Designing a nanobody against an Hpt domain

The surface this nanobody covers is mostly helical, with a few loop residues alongside. It mixes hydrophobic side chains with acidic and basic ones, and belongs to an Hpt domain-containing protein from an unclassified Anaerocolumna. All structures and binding effects described here are computed, and none is measured.

Target: MDEIIVDIYSFRKDAGLDYDTLKELYFIFAEEIIQEKNEINTYLEQNKAEELLPVVHKMKGIASSYRTPVILEIAVGLESKLKNKDFDTLEPVINQLNKAIAQVADAIALYFQN

Starting nanobody: QVQLVESGGGLVQAGGSLRLSCAASESISNFFLLGWFRQAPGPEREFVATILTSSGKTYYRNSVKGRFTISRDNAKNTVYLQMNNMKPEDTAVYYCAALGLYGPDGDIGYFYWGQGTQVTVSS

Here is the predicted structure of the unmutated complex.
């Protein structure tokens, strides 16, 4: 069974948005989630793991609102590690997150390529 | 739980101006974006203007760019839409909307809507 990468149909039905509006919102989402990814990677490079929690919390909210379960699941797990100060195990999870964000960005671009 | 309350709608002649306000029941920094959407006759809402809460970056539908301005007052948890040089095609129900920044969603997304305010532009 295929994993749902981003559920654009559910978002469109719930919000009642036309195609061009939906496209604009999802391109805004993609831009912002990539910026959040870059911020996370920067904090990790600077050994500022304690600064990650607000960024990951924000990313979790955005992923939920835009119906991106693959990002949401990873962000929930990452948030849990950060709340427990489990900083030694962050890198593999952040690598998964980076991959999931790339998958979502590709899916958004493909959906709106017409 | 989250409440968005619009005000400022009404009747205006073409070329006129209106200002819409939207008061949020909680801090607007808790959302990813805030904005104004509108619904003319038909089933779907269209984007008018949005503002990102973290950066303050704004986005506008092309047909309103240069005529409409979105702004916010974080202290009052309020977002505004200044509408100038209004045209009959701007006639619609205008909705304030907020898109969530946090929290899991069971069966319902975090897209919060106000009740809507009618804006009518007469020629």
């Amino acid at each position: 069974m295929d994993e749902i990468i981003v559920d654009i149909y559910s978002f469109r039905k719930d919000a009642g948005l036309d195609y061009d509006t939906l496209k604009e919102l999802y391109f805004i989402f993609a831009e912002e989630i990539i910026q959040e990814k870059n911020e996370i990677n920067t904090y990790l490079e600077q050994n500022k793991a304690e600064e990650l929690l607000p960024v990951v919390h924000k990313m979790k909210g955005i992923a939920s609102s835009y119906r991106t379960p693959v990002i949401l699941e990873i962000a929930v797990g990452l948030e849990s590690k950060l709340k427990n100060k489990d900083f030694d195990t962050l890198e593999p999870v952040i690598n998964q997150l980076n991959k999931a964000i790339a998958q979502v960005a590709d899916a958004i671009a493909l959906y709106f390529q017409n | 739980q989250v409440q968005l309350v619009e005000s400022g709608g009404g009747l205006v002649q073409a070329g006129g101006s209106l200002r819409l306000s939207c008061a949020a029941s909680e801090s607007i920094s808790n959302f990813f974006l805030l904005g104004w959407f509108r619904q003319a006759p038909g089933p779907e809402r269209e984007f008018v203007a949005t503002i990102l809460t973290s950066s303050g970056k704004t986005y506008y539908r092309n047909s309103v760019k240069g005529r409409f301005t979105i702004s916010r007052d974080n202290a009052k948890n309020t977002v505004y839409l200044q509408m100038n040089n209004m045209k009959p095609e701007d006639t619609a129900v205008y909705y304030c909307a907020a898109l969530g920044l946090y929290g899991p969603d069971g069966d319902i997304g975090y897209f919060y809507w106000g009740q809507g305010t009618q804006v009518t532009v007469s020629s």

Numbering runs sequentially along each chain and follows no antibody scheme. Each mutant is made from the working design, the best so far, and judged against it.

1. Would changing binder phenylalanine 32 to leucine, in CDR1, strengthen the grip on the target? Result: No, the predicted grip weakens. The phenylalanine lies against target Glu32, Ile62 and Tyr66, while leucine reaches only Ile62. A new hydrogen bond from binder Ser54 to target Glu32 apparently cannot repay the lost packing, so the starting design stays.

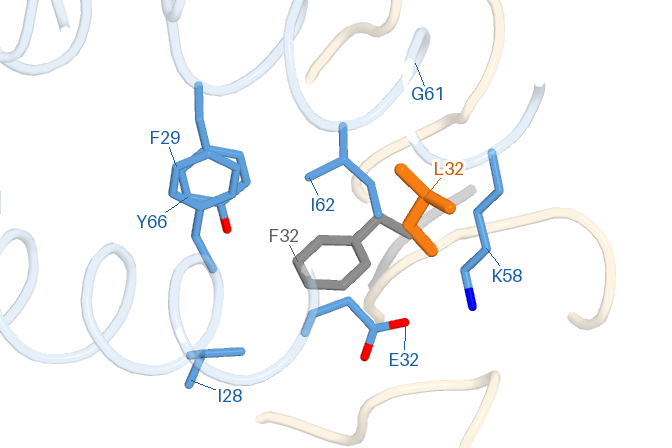
Phenylalanine 32 to leucine near target Glu32, Ile62 and Tyr66, with the old side chain gray, the new one orange and target residues blue. Here and below, any dashes link polar atoms that lie close in one sampled model; some don't hold up in repeat predictions, and the text doesn't count them.

2. After phenylalanine 32 to isoleucine and, in CDR3, phenylalanine 111 to tryptophan, how well does the nanobody bind? Result: Probably less well than before. Isoleucine also keeps only target Ile62. Tryptophan retains target Phe11 but loses Ala15 and Leu25, suggesting that the larger ring fits this hydrophobic patch poorly. Either substitution could be responsible, and neither is kept.

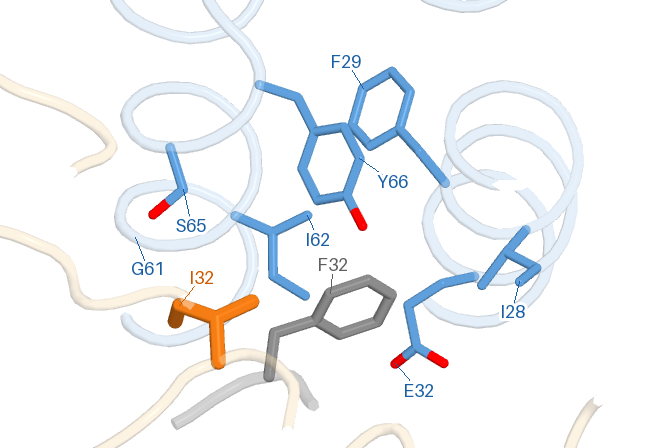
Phenylalanine 32 to isoleucine near target Glu32, Ile62 and Tyr66.

3. Would you expect phenylalanine 32 to tryptophan, with CDR3 tyrosine 102 to glutamine, to destabilise the complex? Result: No, its stability likely stays about the same. Tryptophan adds target Ile28 and Phe29 to the old contacts, while glutamine gives up the tyrosine's contact with target His57. A gain may offset a loss, or both may matter little. The working design is unchanged.

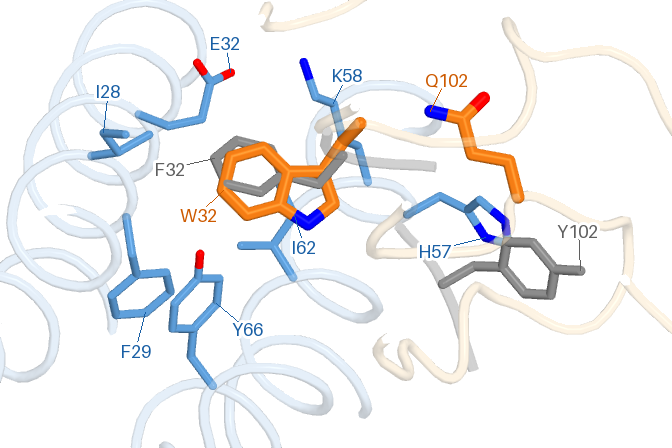
Phenylalanine 32 to tryptophan and tyrosine 102 to glutamine, with target Ile28, Phe29, His57 and Tyr66.

4. Would lysine 57 to arginine, in CDR2, tighten the grip? Result: No, predicted binding stays roughly where it was. Both positive side chains form a salt bridge with target Glu31. Arginine adds a hydrogen bond to target Gln35 without evident benefit, so lysine remains.

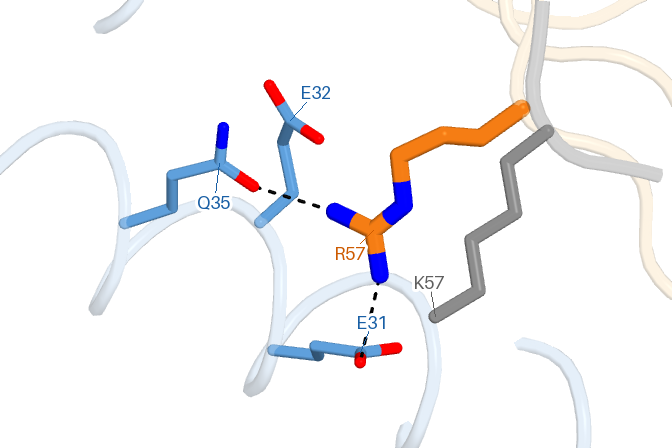
Lysine 57 to arginine beside target Glu31 and Gln35.

5. How well does the nanobody bind after phenylalanine 32 to leucine together with CDR3 aspartate 107 to tryptophan? Result: Probably better than before. The aspartate has no lasting contact, whereas tryptophan lays its broad ring against target His57, Lys60 and Gly61 and hydrogen-bonds to the His57 backbone. Leucine touches target Gly61 and Ile62. Since leucine alone is unfavorable in mutant 1, the gain seems to come from tryptophan. Both substitutions enter the working design.

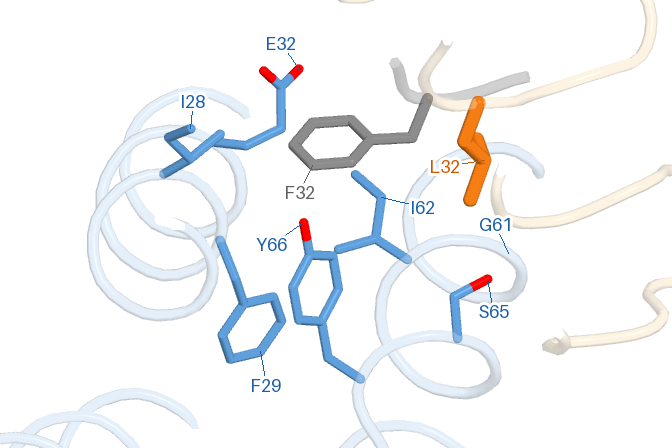
Phenylalanine 32 to leucine near target Gly61 and Ile62.

6. Should threonine 50 to aspartate and serine 54 to glycine, both in CDR2, destabilise the complex? Result: Yes, it is likely destabilised, and severely. The threonine only grazes target Ile28, while aspartate hydrogen-bonds to target Thr21. Glycine, lacking a side chain, loses the serine's hydrogen bond and packing with target Lys58. The whole nanobody sits differently, so the cause is hard to assign, and the mutant is dropped.

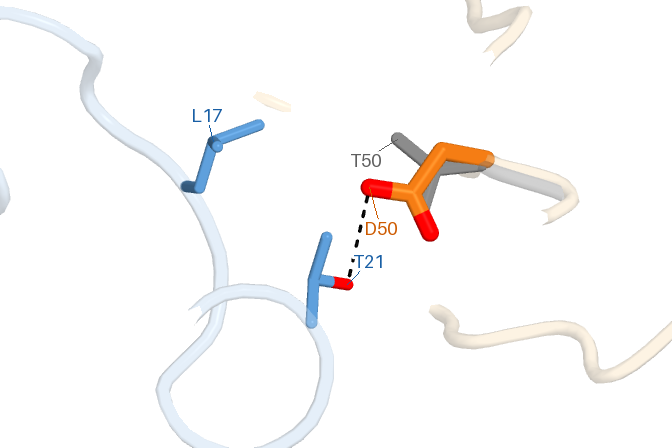
Threonine 50 to aspartate near target Leu17 and Thr21, with the old binder laid onto the new pose.

7. Would leucine 32 to isoleucine, with CDR2 tyrosine 59 to aspartate, strengthen the grip? Result: No, the predicted grip is far weaker, and the nanobody cannot be placed reliably. In the working design, which stays, the leucine touches target Gly61 and Ile62, and the tyrosine covers target Ile28 and hydrogen-bonds to Glu31. Aspartate would remove that ring and bring negative charge near a glutamate, a plausible but unproven cause.

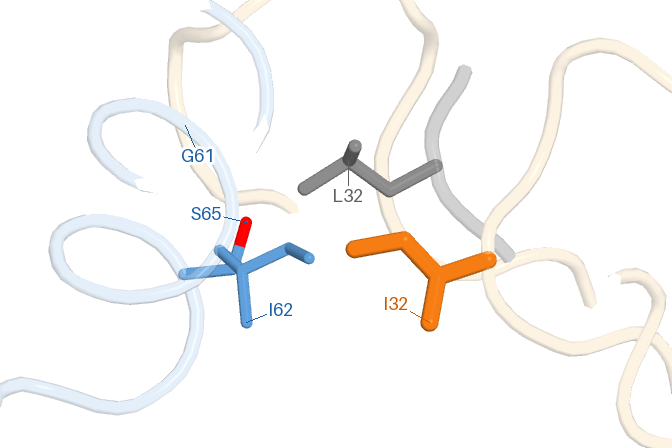
Leucine 32 to isoleucine near target Gly61, Ile62 and Ser65.

8. After CDR2 leucine 52 to isoleucine and tryptophan 107 to aspartate, how well does the nanobody bind? Result: Probably far less well. Isoleucine keeps target Ile28 and adds Glu32, but aspartate loses everything the tryptophan holds around target His57. That loss is the likelier explanation, given mutant 5. Neither substitution is kept.

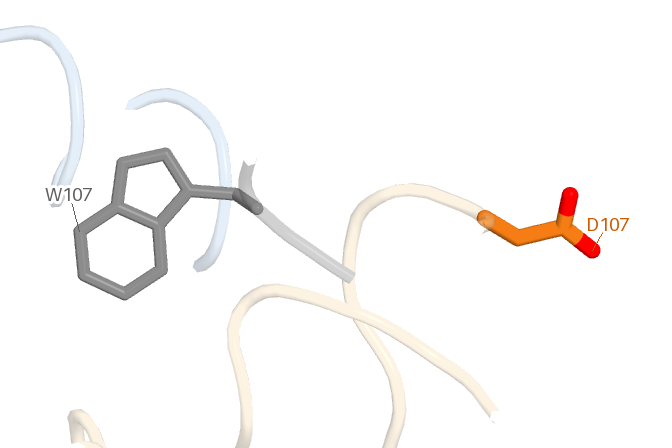
Tryptophan 107 to aspartate, with the old binder laid onto the new pose and no target residue near enough to draw.

9. Would you expect tryptophan 107 to serine and tyrosine 110 to asparagine, both in CDR3, to destabilise the complex? Result: Yes, the predicted loss of stability is large. Neither small polar replacement holds a contact. The tyrosine only brushes target Arg67, so suspicion falls mainly on losing the tryptophan's packing, although the two are not tested separately. The working design stands.

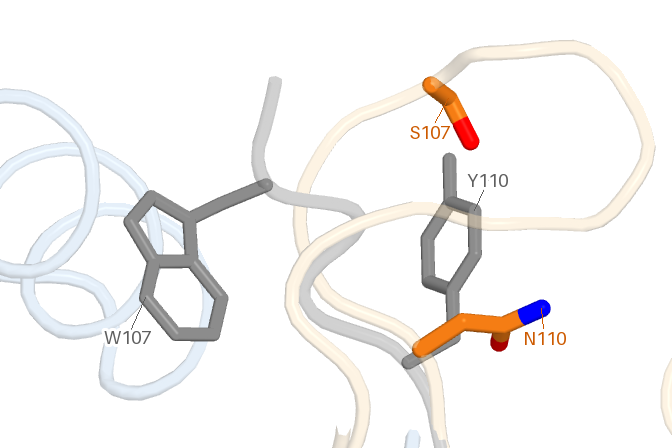
Tryptophan 107 to serine and tyrosine 110 to asparagine, with the old binder laid onto the new pose and no target residue within drawing range.

10. Would leucine 52 to valine improve the grip? Result: Yes, it is predicted to strengthen binding. The shorter side chain trades target Ile28 for Glu32. Binder Tyr59 gains packing against target Phe27, and binder Lys57 swaps its salt bridge with target Glu31 for a hydrogen bond to Gln35. Valine may let CDR2 settle more comfortably against the helix, and it joins the working design.

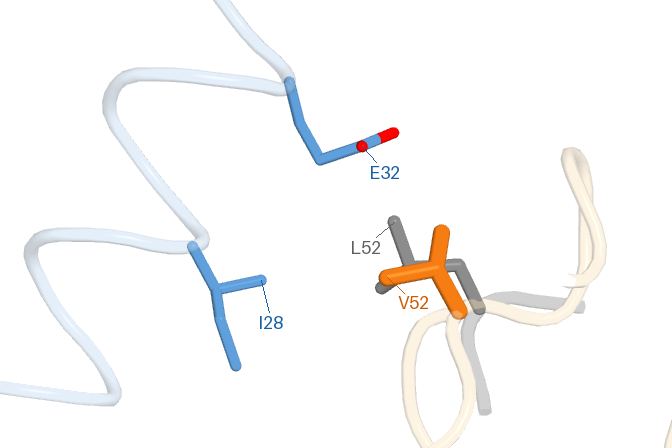
Leucine 52 to valine beside target Ile28 and Glu32.

11. After tryptophan 107 to serine and phenylalanine 111 to valine, how does binding fare? Result: It is probably far weaker, and no dependable binding position emerges. The mutant removes two rings, one from the surface around target His57 and one from target Phe11, Ala15, Leu17 and Leu25. The small replacements presumably cannot cover these patches, though their shares of the loss are unknown. Both rings stay.

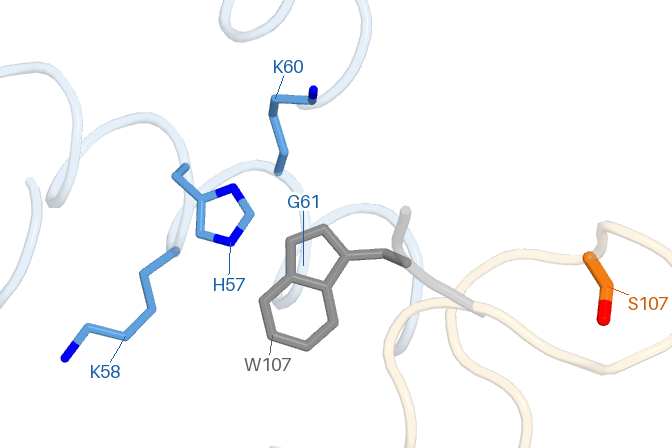
Tryptophan 107 to serine near target His57, Lys60 and Gly61, with the mutant laid onto the earlier design's pose.

12. Is leucine 32 to asparagine likely to destabilise the complex? Result: Yes, the modelled complex is less stable. Asparagine keeps target Ile62 but loses Gly61, and binder Ser54 loses its hydrogen bond to target Lys58. A polar amide is probably a poor partner for the hydrophobic Ile62, so leucine remains.

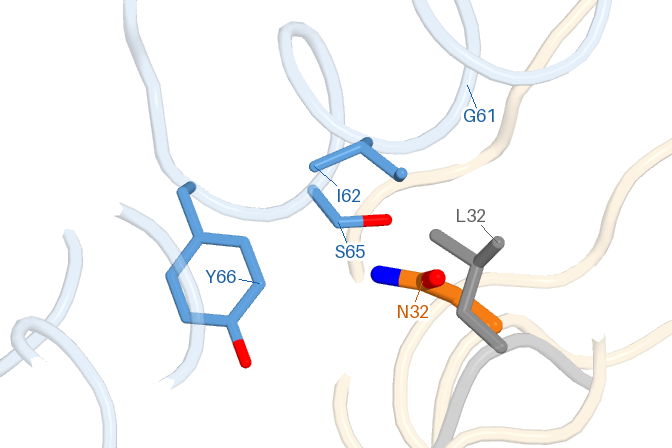
Leucine 32 to asparagine near target Gly61 and Ile62.

13. Would CDR1 asparagine 30 to serine, with tyrosine 102 to leucine, strengthen the grip? Result: No, predicted binding is about unchanged. Position 30 makes no persistent contact in either form, and leucine rests against target His57 as tyrosine does, suggesting that this contact needs no ring. The mutant is not carried forward.

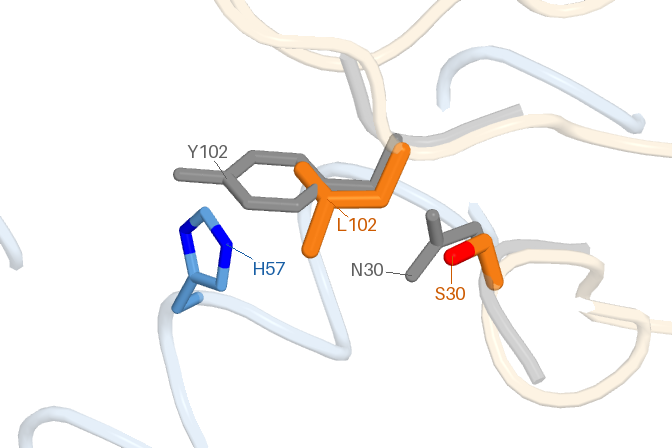
Tyrosine 102 to leucine and asparagine 30 to serine, shown with target His57.

14. After CDR3 leucine 101 to tyrosine and tyrosine 102 to leucine, how well does the nanobody bind? Result: Probably better than before. Leu102 keeps the contact with target His57, and binder Lys57 regains its salt bridge with target Glu31 while releasing Gln35. Mutant 13 points toward Tyr101 as the useful difference, yet position 101 has no steady contact before or after, so the contacts leave the gain largely unexplained. Both substitutions are carried forward.

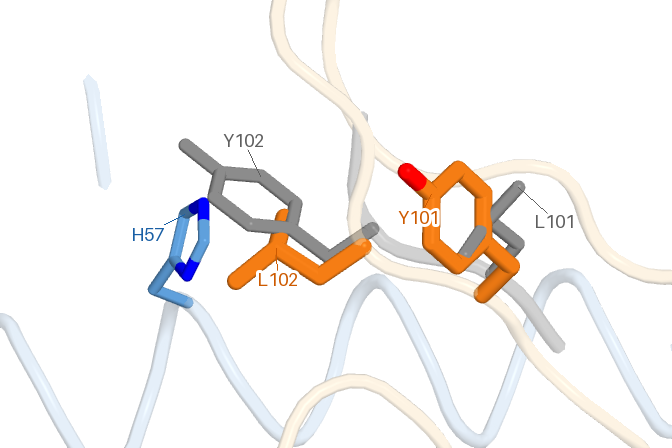
Tyrosine 102 to leucine and leucine 101 to tyrosine, shown with target His57.

15. Would you expect serine 54 to aspartate, with CDR3 glycine 109 to threonine, to destabilise the complex? Result: Yes, it is likely destabilised a great deal. Aspartate replaces the hydrogen bond to target Lys58 with a salt bridge, but also approaches the like-charged target Glu36. Threonine contacts target Ser64 and Ser65 but loses the glycine's backbone hydrogen bond to Arg67. Repulsion or a distorted loop could outweigh the new contacts, and neither substitution is kept.

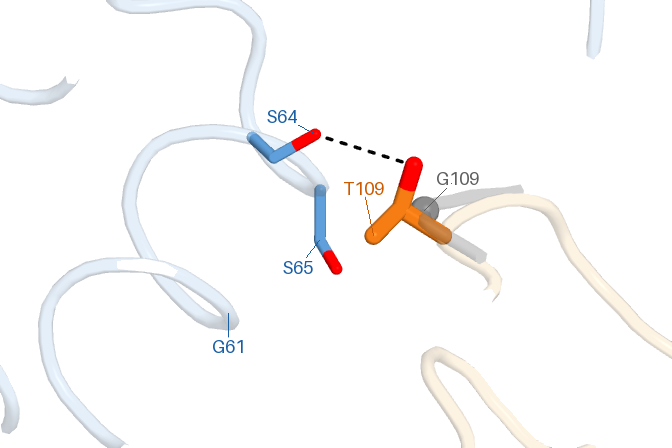
Glycine 109 to threonine beside target Gly61, Ser64 and Ser65.

16. Would CDR1 leucine 33 to asparagine, with leucine 102 to valine, strengthen the grip? Result: No, the predicted grip is far weaker. Leu33 sits against target Ile28, whereas asparagine only skims Ile28 and Tyr66, and the shorter valine hardly reaches target His57. Binder Phe111 also loses target Leu25. Thinner hydrophobic packing is a plausible cause, though neither substitution is isolated. The working design stays.

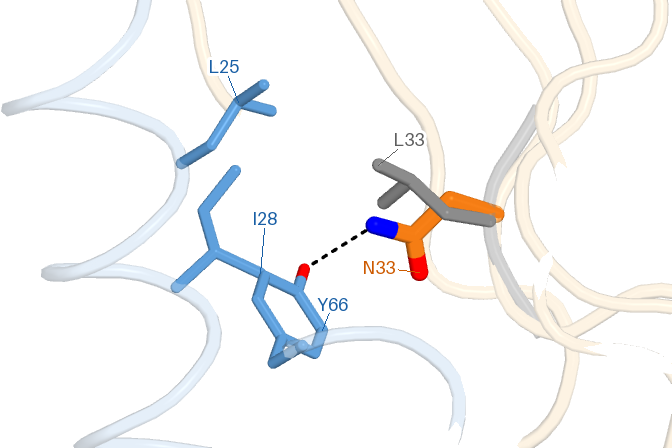
Leucine 33 to asparagine near target Leu25, Ile28 and Tyr66.

The best design overall is mutant 14, with a confidently modelled interface and far better predicted binding than the start. It carries Leu32, Val52, Tyr101, Leu102 and Trp107.

Final nanobody: QVQLVESGGGLVQAGGSLRLSCAASESISNFLLLGWFRQAPGPEREFVATIVTSSGKTYYRNSVKGRFTISRDNAKNTVYLQMNNMKPEDTAVYYCAALGYLGPDGWIGYFYWGQGTQVTVSS

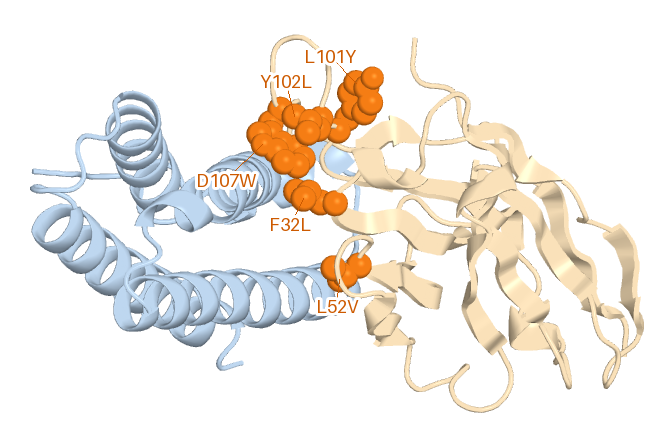
The final complex, with the target pale blue, the binder pale orange and side chains that differ from the start as orange spheres.

So what does this target want? The predictions most clearly favor tryptophan at binder position 107, covering target His57, Lys60 and Gly61. They favor hydrophobic residues at 32, against target Ile62, and at 52, where valine beats leucine. The best design also keeps Phe111 on the patch around target Phe11, Leu33 and Tyr59 on target Ile28, and the Tyr101–Leu102 pair, although evidence for these comes from double substitutions.

Among polar contacts, position 57 accepts lysine or arginine opposite target Glu31, while binder Ser54 and Gly109 hydrogen-bond to target Lys58 and Arg67. Binder Phe37, Glu44, Arg45 and Phe47 hold the target from Arg12 to Glu24, and binder Leu99 meets target Phe11, Ser65 and Tyr66, but these positions are untested.

The predictions discourage small polar residues at 107 and asparagine at 32. Less certainly, they discourage asparagine at 33, replacing Phe111 or Gly109, and placing aspartate in CDR2, which faces an acidic helix. An extra hydrogen bond or salt bridge does not by itself promise better predicted binding.